The binder covered a largely helical surface of anaerobic nitrite reductase NSHB1 from rice (Oryza sativa subsp. japonica), where nonpolar side chains lay among polar and charged ones. All structures and outcomes described here were predicted by a model, not obtained by experiment.

Target sequence: MALVEDNNAVAVSFSEEQEALVLKSWAILKKDSANIALRFFLKIFEVAPSASQMFSFLRNSDVPLEKNPKLKTHAMSVFVMTCEAAAQLRKAGKVTVRDTTLKRLGATHLKYGVGDAHFEVVKFALLDTIKEEVPADMWSPAMKSAWSEAYDHLVAAIKQEMKPAE

Starting binder, 68 residues: QLSLLLKMIYFFFLGPFDGMDYDALSAANRRYQRQVAAGDPDAEDDFLRALERIFEKWEREAEERARQ

A model of the two together, with the target as the first chain:
């Protein structure tokens, strides 16, 4: 009996039109990705100030957040990876990981302190950042929906990898 | 490739980053910026491969520390 995740579910629920919107906006955003990514992280910290304490390079720094070079570097890496994952969602066809390394890390009981609230703060910050950074006539309910659904698929895949093996 | 990308996103957002090679990340970021500016079609794949190497090195070192 095939109870394995249906790879076509991602392709069907994330349409070619939604992919086109993500690709169109990403083409613009990637040209200034370092600065946009920094603003994205600053927005996360604005909504959830305690999140900054998760990063040792922020706890031990004398510089303002917006001038912290490690934050700018970190933010760009995360932002580009997230947007590339969204852009490649339909091309990949499936979002599964069978890596025993992830299961072993789970078994070490490292608590990341992440719940649905954290993912929702990141979702808000991502959507609000894209809204601010794309041309105003490009932002629409359809554009918002495309990024929102792409993000939700990525989070669902991440949450699947967080489950401990029984 | 996408599953490794999701793993990296998860750890960059939520994991401890002690020992992460930020000089290497910065170099990968600067190369990506140059390649995007030049219209290089390899920009995305080159970036993801560089991050994979950096993350895999960090992961190996983190596992080594956990055994000590």
């Amino acid at each position: 009996m095939a109870l394995v995740e249906d790879n076509n579910a991602v392709a069907v629920s994330f349409s070619e039109e939604q992919e086109a919107l993500v690709l169109k906006s990403w083409a613009i955003l990637k040209k200034d990705s370092a600065n946009i990514a920094l603003r994205f992280f600053l927005k996360i910290f604005e909504v959830a100030p305690s999140a900054s304490q998760m990063f040792s390079f922020l706890r031990n720094s004398d510089v303002p957040l917006e001038k912290n070079p490690k934050l700018k570097t970190h933010a760009m890496s995360v932002f580009v990876m997230t947007c590339e994952a969204a852009a490649q969602l339909r091309k990949a066809g499936k979002v599964t990981v069978r890596d025993t390394t992830l299961k072993r890390l789970g078994a070490t009981h490292l608590k990341y302190g992440v719940g649905d609230a954290h993912f929702e703060v990141v979702k808000f910050a991502l959507l609000d950042t894209i809204k601010e950074e794309v041309p105003a006539d490009m932002w629409s309910p359809a554009m918002k929906s495309a990024w929102s659904e792409a993000y939700d698929h990525l989070v669902a895949a991440i949450k699947q990898e967080m489950k401990p093996a029984e | 490739q996408l599953s490794l990308l999701l793993k990296m996103i998860y750890f960059f957002f939520l994991g401890p980053f002690d020992g992460m090679d930020y000089d290497a990340l910065s170099a990968a970021n600067r190369r990506y910026q140059r390649q995007v500016a030049a219209g290089d079609p390899d920009a995305e794949d080159d970036f993801l491969r560089a991050l994979e190497r950096i993350f895999e090195k960090w992961e190996r070192e983190a596992e080594e520390r956990a055994r000590q």

The binder's first helix laid hydrophobic side chains against target residues including F40, V78, M81 and I158. Its second helix crossed target T73 to V80, and its third touched target V80, M81 and E84. Each step was made on the current lead, the best design up to that point, and compared with it.

In step 1, the L2F/E44S variant's predicted affinity for the target increased, and it became the current lead. Leucine near the start of helix 1 had touched target A92, whereas phenylalanine also reached A85, L89, V95 and L154. In helix 3, serine gave up a salt bridge to target K30 but replaced a like-charge encounter with target E84 by a hydrogen bond. Either mutation could have helped.

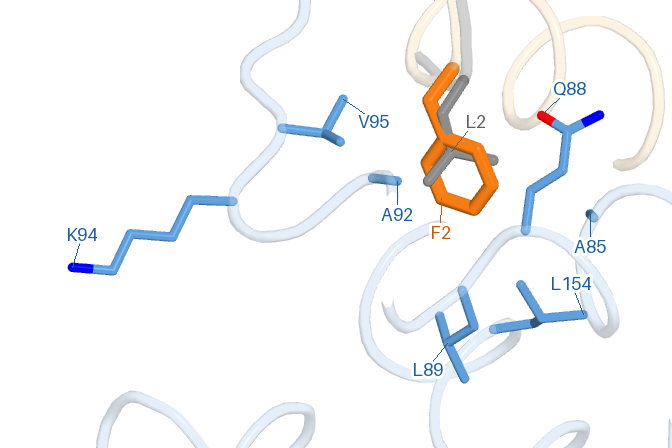
L2F beside target A85, L89, A92 and V95, with the old side chain gray, the new one orange and target residues blue. The close-ups each come from a single predicted structure, whose polar contacts are dashed; the description keeps to bonds found in a majority of the models.

K7Q/F13Q likely made a poorer binder than the current lead. Binder F13 had nestled among target F40, F41, V78 and V122, a cluster that glutamine only grazed. Q7 added target T101 and L105 to lysine's contact with L102. A polar amide in the nonpolar cluster was the plausible cost, although neither helix 1 mutation was tried alone.

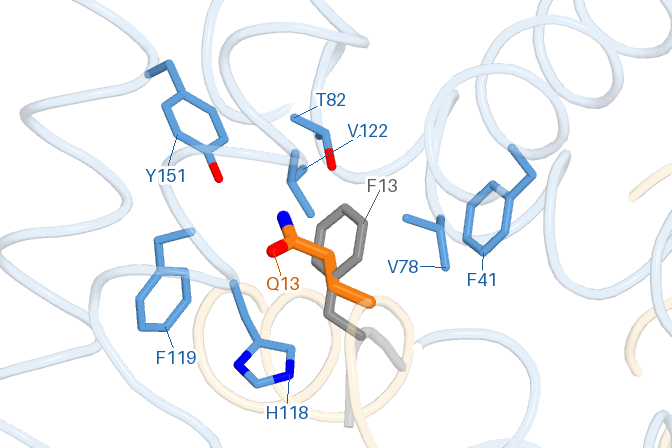
F13Q among target F41, V78, F119 and V122.

If tested, L5W/P16M should come out behind the current lead. Tryptophan in helix 1 kept target A85 but exchanged M81 for E84. In the following loop, methionine met target H109 and Y112, where proline had only brushed M54. The added contacts evidently brought no net benefit.

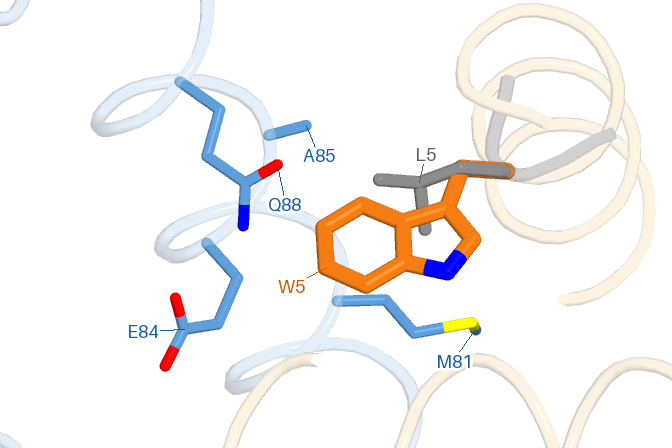
L5W beside target M81, E84, A85 and Q88.

S26L, in helix 2, was predicted to render the binder neither more nor less potent at binding the target, and was not kept. Both side chains merely skimmed target T73, so the added hydrophobic surface probably had little to cover.

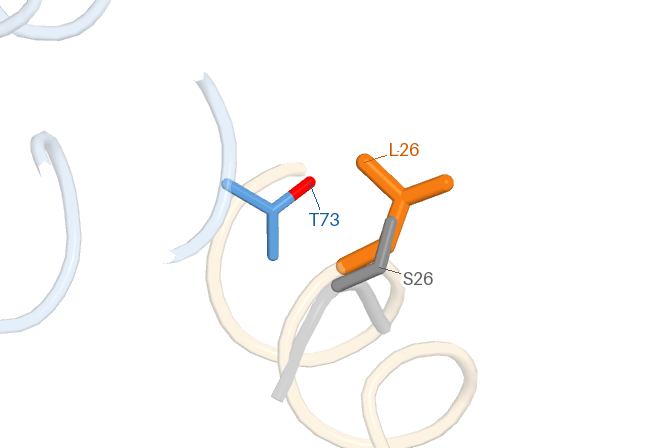
S26L near target T73.

With the reversion F2L, computed affinity decreased. Leucine retained target A85, A92 and V95 but lost L89 and L154. Because binder S44 stayed in place, this step isolated a benefit of phenylalanine over leucine, probably from its longer reach across the nonpolar patch.

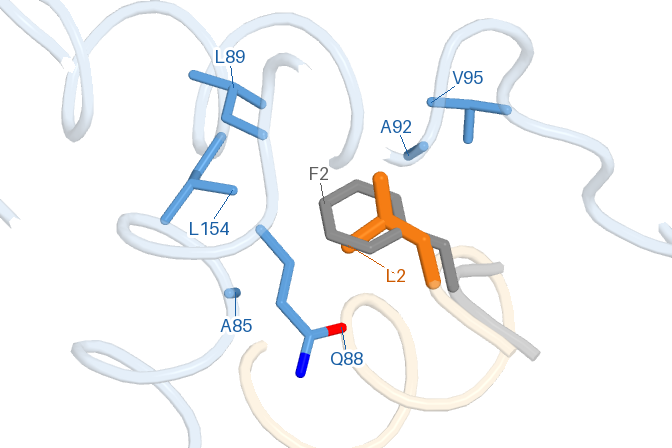
F2L beside target A85, L89, A92, V95 and L154.

L14M likely gave a slightly better binder, and was carried forward. At the end of helix 1, leucine had rested on target H109 and V114, while methionine lay against M54 and H118. Its flexible, unbranched chain may have fitted this spot more easily.

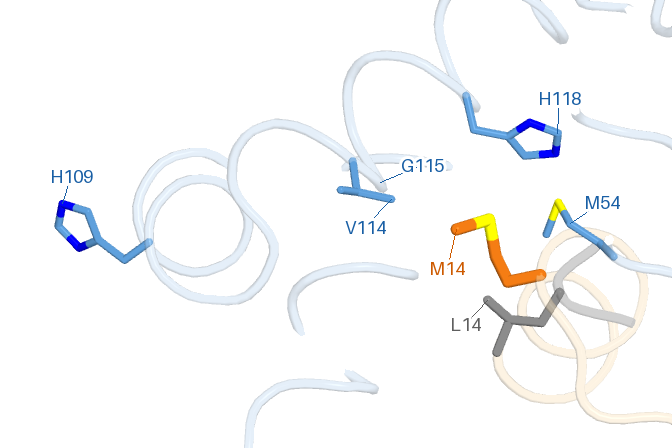
L14M among target M54, H109, V114 and H118.

In a test, S3P/F13L should finish level with the current lead, which stayed unchanged. Proline traded serine's hydrogen bond to target E161 for contact with V95 and V97. Leucine lost target F40 and F41 but preserved V78, V122 and the backbone hydrogen bond to H118. Set beside the glutamine variant, this suggested that nonpolar character mattered more at binder position 13 than an aromatic ring, though both variants carried a second mutation.

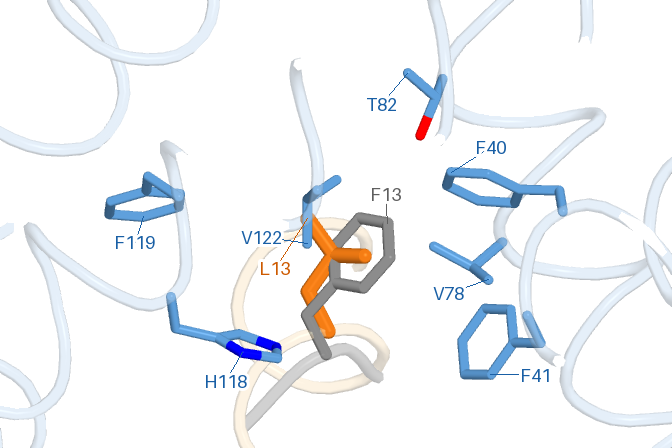
F13L among target F40, F41, V78 and V122.

S3P alone left the modelled binding potency about the same, and was set aside. Proline lost the hydrogen bond to target E161 and scarcely reached that residue. The bond seemed dispensable, and proline is often tolerated in the first turn of a helix.

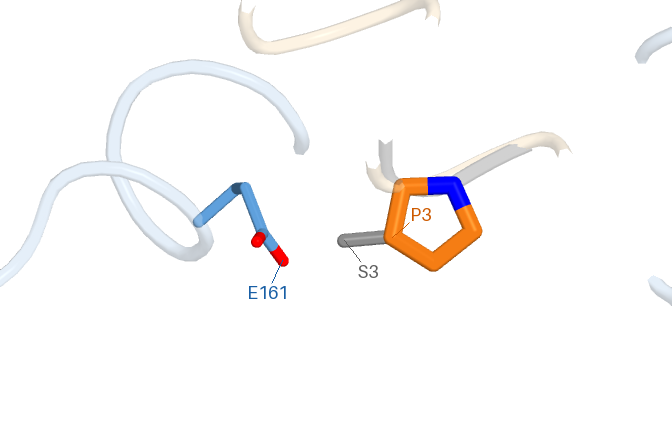
S3P near target E161.

The P16K/F17L variant's predicted affinity rose slightly, making it the current lead. Neither proline nor lysine at loop position 16 held a lasting contact with the target. Binder F17 had leaned on target F55 and H74, while leucine only grazed H74. These local contacts did not explain the gain, and neither mutation could be credited alone.

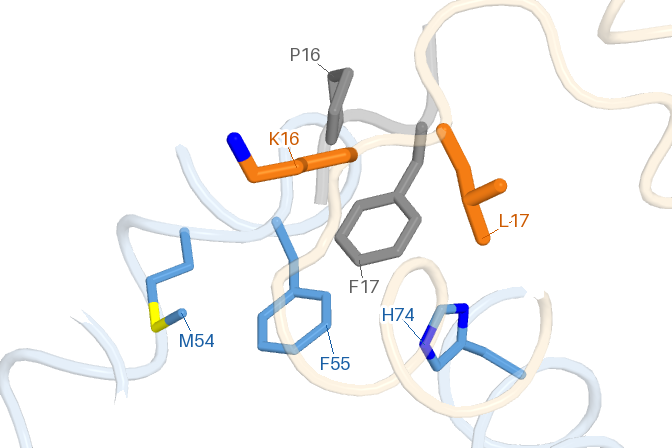
P16K and F17L with target M54, F55 and H74.

L25Y, in helix 2, likely produced a poorer binder than the current lead. Both side chains made only glancing contact with target T73 and S77. Elsewhere, binder F13 lost its backbone hydrogen bond to target H118, and binder F2 parted from target L89. The larger ring may have shifted how the binder sat, but no local cause was evident.

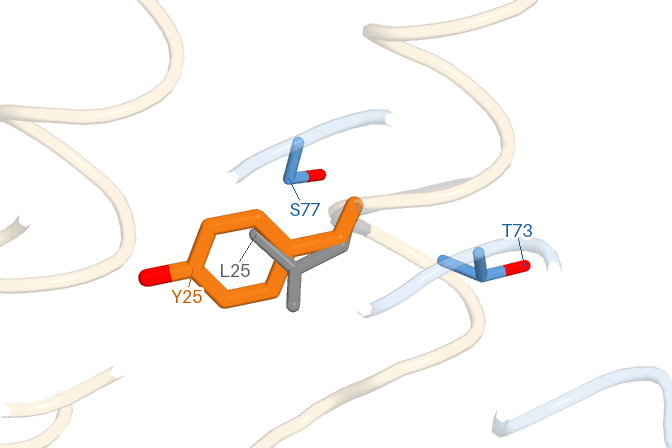
L25Y near target T73 and S77.

Were F2M/M8L tested, it should match the current lead; neither mutation was retained. Methionine at position 2 kept target A92 and exchanged A85 and L89 for Q88, while position 8 touched target M81 with either side chain. Methionine's length may have let it stand in for phenylalanine better than leucine had, unless M8L offset a loss.

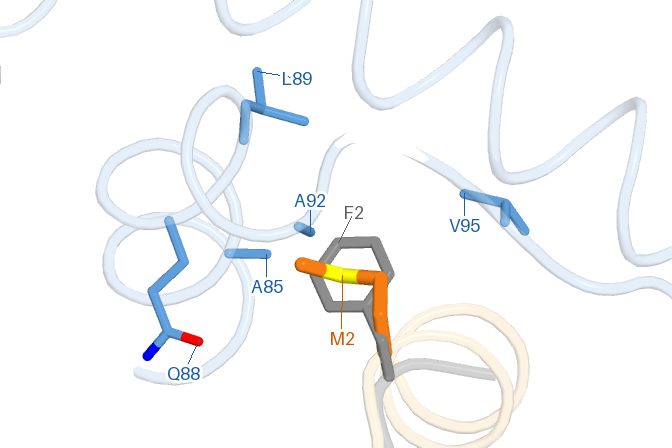
F2M beside target A85, Q88, L89 and A92.

E56L made the binder no more or less potent in the predictions, and was not adopted. This helix 3 position had no persistent contact with the target, whether charged or nonpolar.

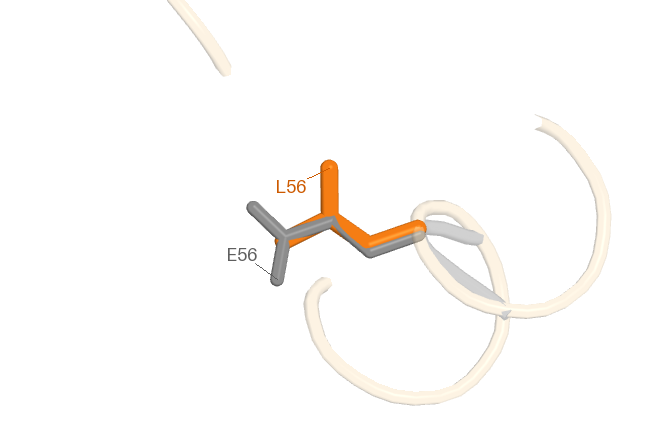
E56L, with no target residue close enough to be drawn.

With L5W alone, expected affinity was maintained, and the current lead stood. Tryptophan again kept target A85 and left M81, this time meeting Q88. That cast suspicion on P16M, or on the combination, for the loss in step 3, although the lead had changed in between.

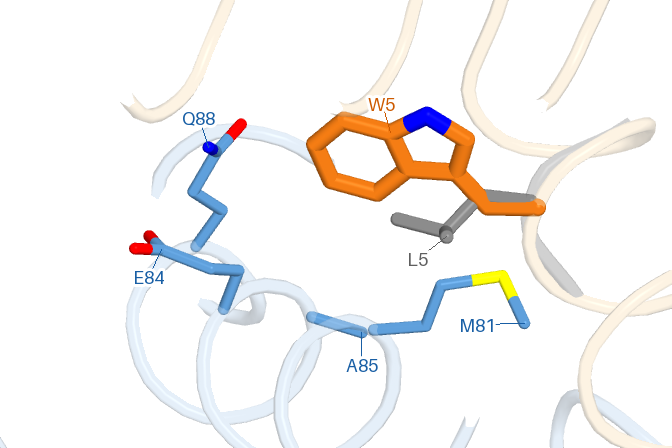
L5W with target M81, E84, A85 and Q88.

L48N, in helix 3, was likely on par with the current lead, and was not kept. Leucine had touched target M81, whereas asparagine only brushed Q88. A new hydrogen bond from binder S44 to target Q88 may have compensated, and other binder residues still covered target M81.

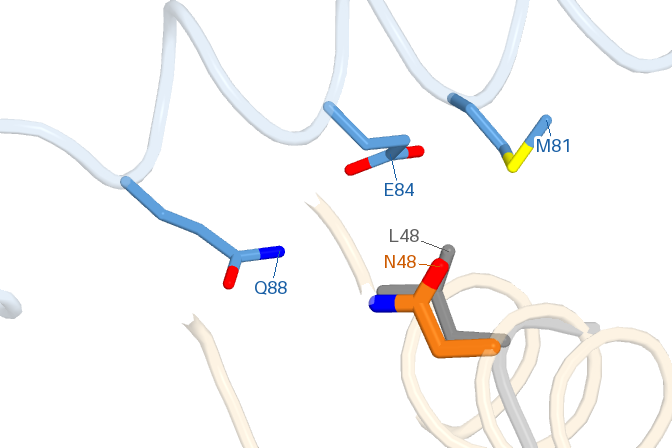
L48N near target M81, E84 and Q88.

S3P, repeated on the newer lead, should come out level with it if tested. The hydrogen bond to target E161 again disappeared without apparent cost, but the lead kept its serine.

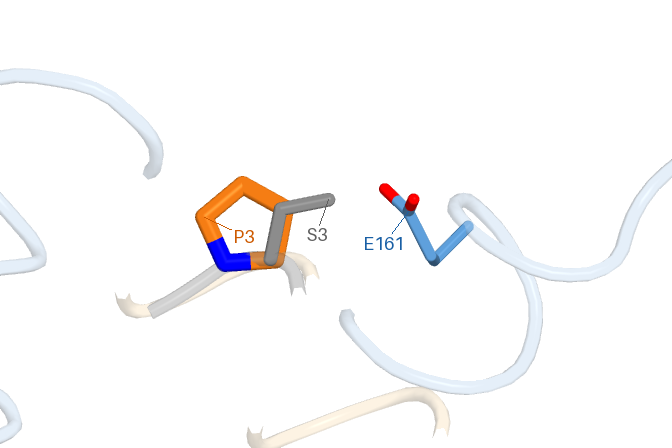
S3P beside target E161.

Q33W was computed to leave binding potency much as it was, and was passed over. Glutamine in helix 2 had lain against target M76, which tryptophan hardly touched despite its size.

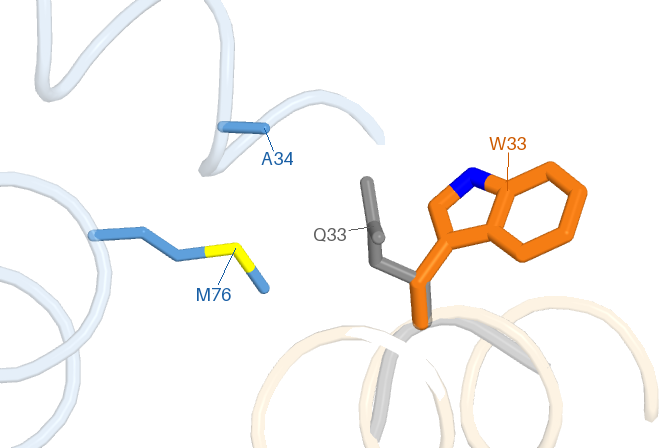
Q33W near target A34 and M76.

The N29L variant's predicted affinity held steady, leaving the current lead in place. Asparagine in helix 2 had hydrogen-bonded to target S77 and the backbone of T73 while touching M76. Leucine gave up both bonds and rested on target T73 and M76, so nonpolar contact may have made up the difference.

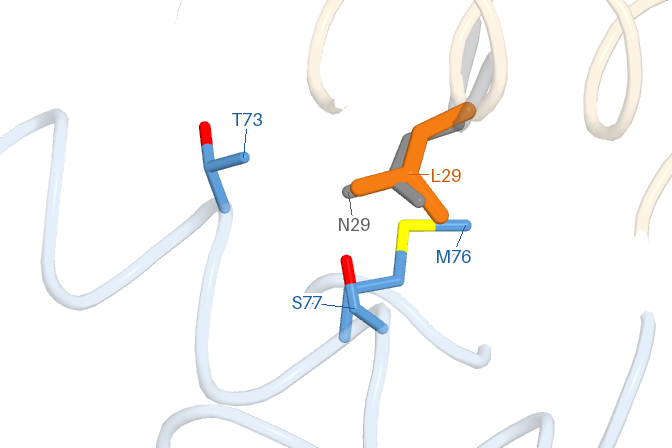
N29L beside target T73, M76 and S77.

K7V/V36Y was expected to bind about as well as the current lead, and was not carried forward. Valine at position 7 largely withdrew from target M162, which lysine had touched. Tyrosine in helix 2 met the same target residues as the valine it replaced, K30 and K31, so its extra bulk found no new partner.

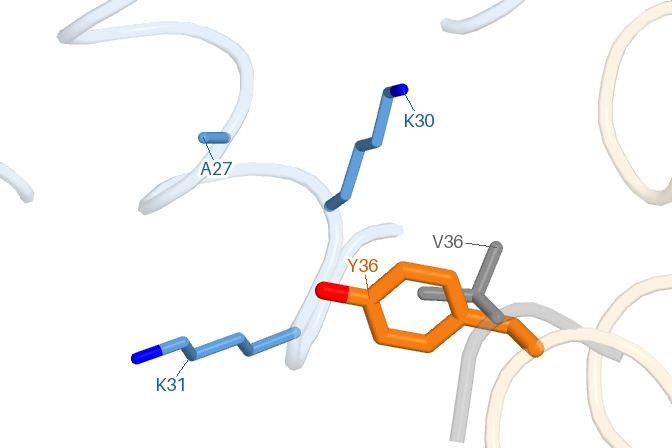
V36Y near target A27, K30 and K31.

The best design overall was the lead from step 9, carrying L2F/L14M/P16K/F17L/E44S. It was predicted to bind far better than the start, with a confidently modelled interface.

Final sequence: QFSLLLKMIYFFFMGKLDGMDYDALSAANRRYQRQVAAGDPDASDDFLRALERIFEKWEREAEERARQ

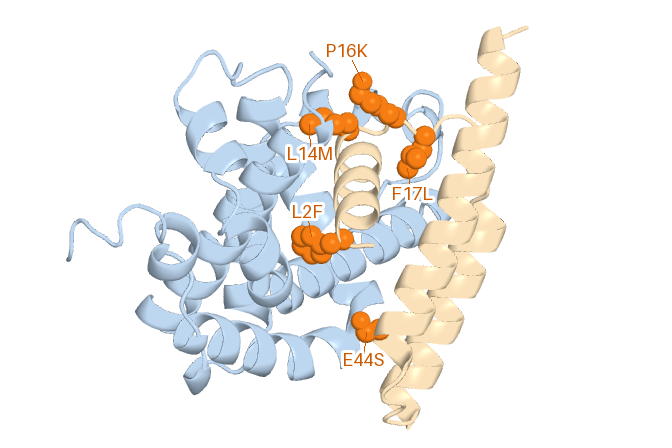
The final complex, with the target pale blue, the binder pale orange and the side chains that differ from the start as orange spheres.

The predictions favored a binder with a hydrophobic first helix. Phenylalanine at position 2 suited target A85, L89 and A92, with methionine a possible substitute. A large nonpolar residue at position 13 suited the cluster around target V78 and V122, and methionine at 14 was slightly preferred to leucine, as was the K16/L17 loop to the original. Binder L5, M8, I9 and F12 surrounded target M81, while binder L6 and Y10 covered target I158. Binder Y22 hydrogen-bonded to target H74, and binder Y32 and S44 to target E84, though these bonds were never probed individually.

Binder positions 3, 5, 26, 29, 33, 48 and 56 each accepted a single substitution without predicted gain or loss. The predictions disfavored leucine at position 2 and tyrosine at 25 and, less certainly because they came in paired mutations, glutamine at 13 and methionine at 16.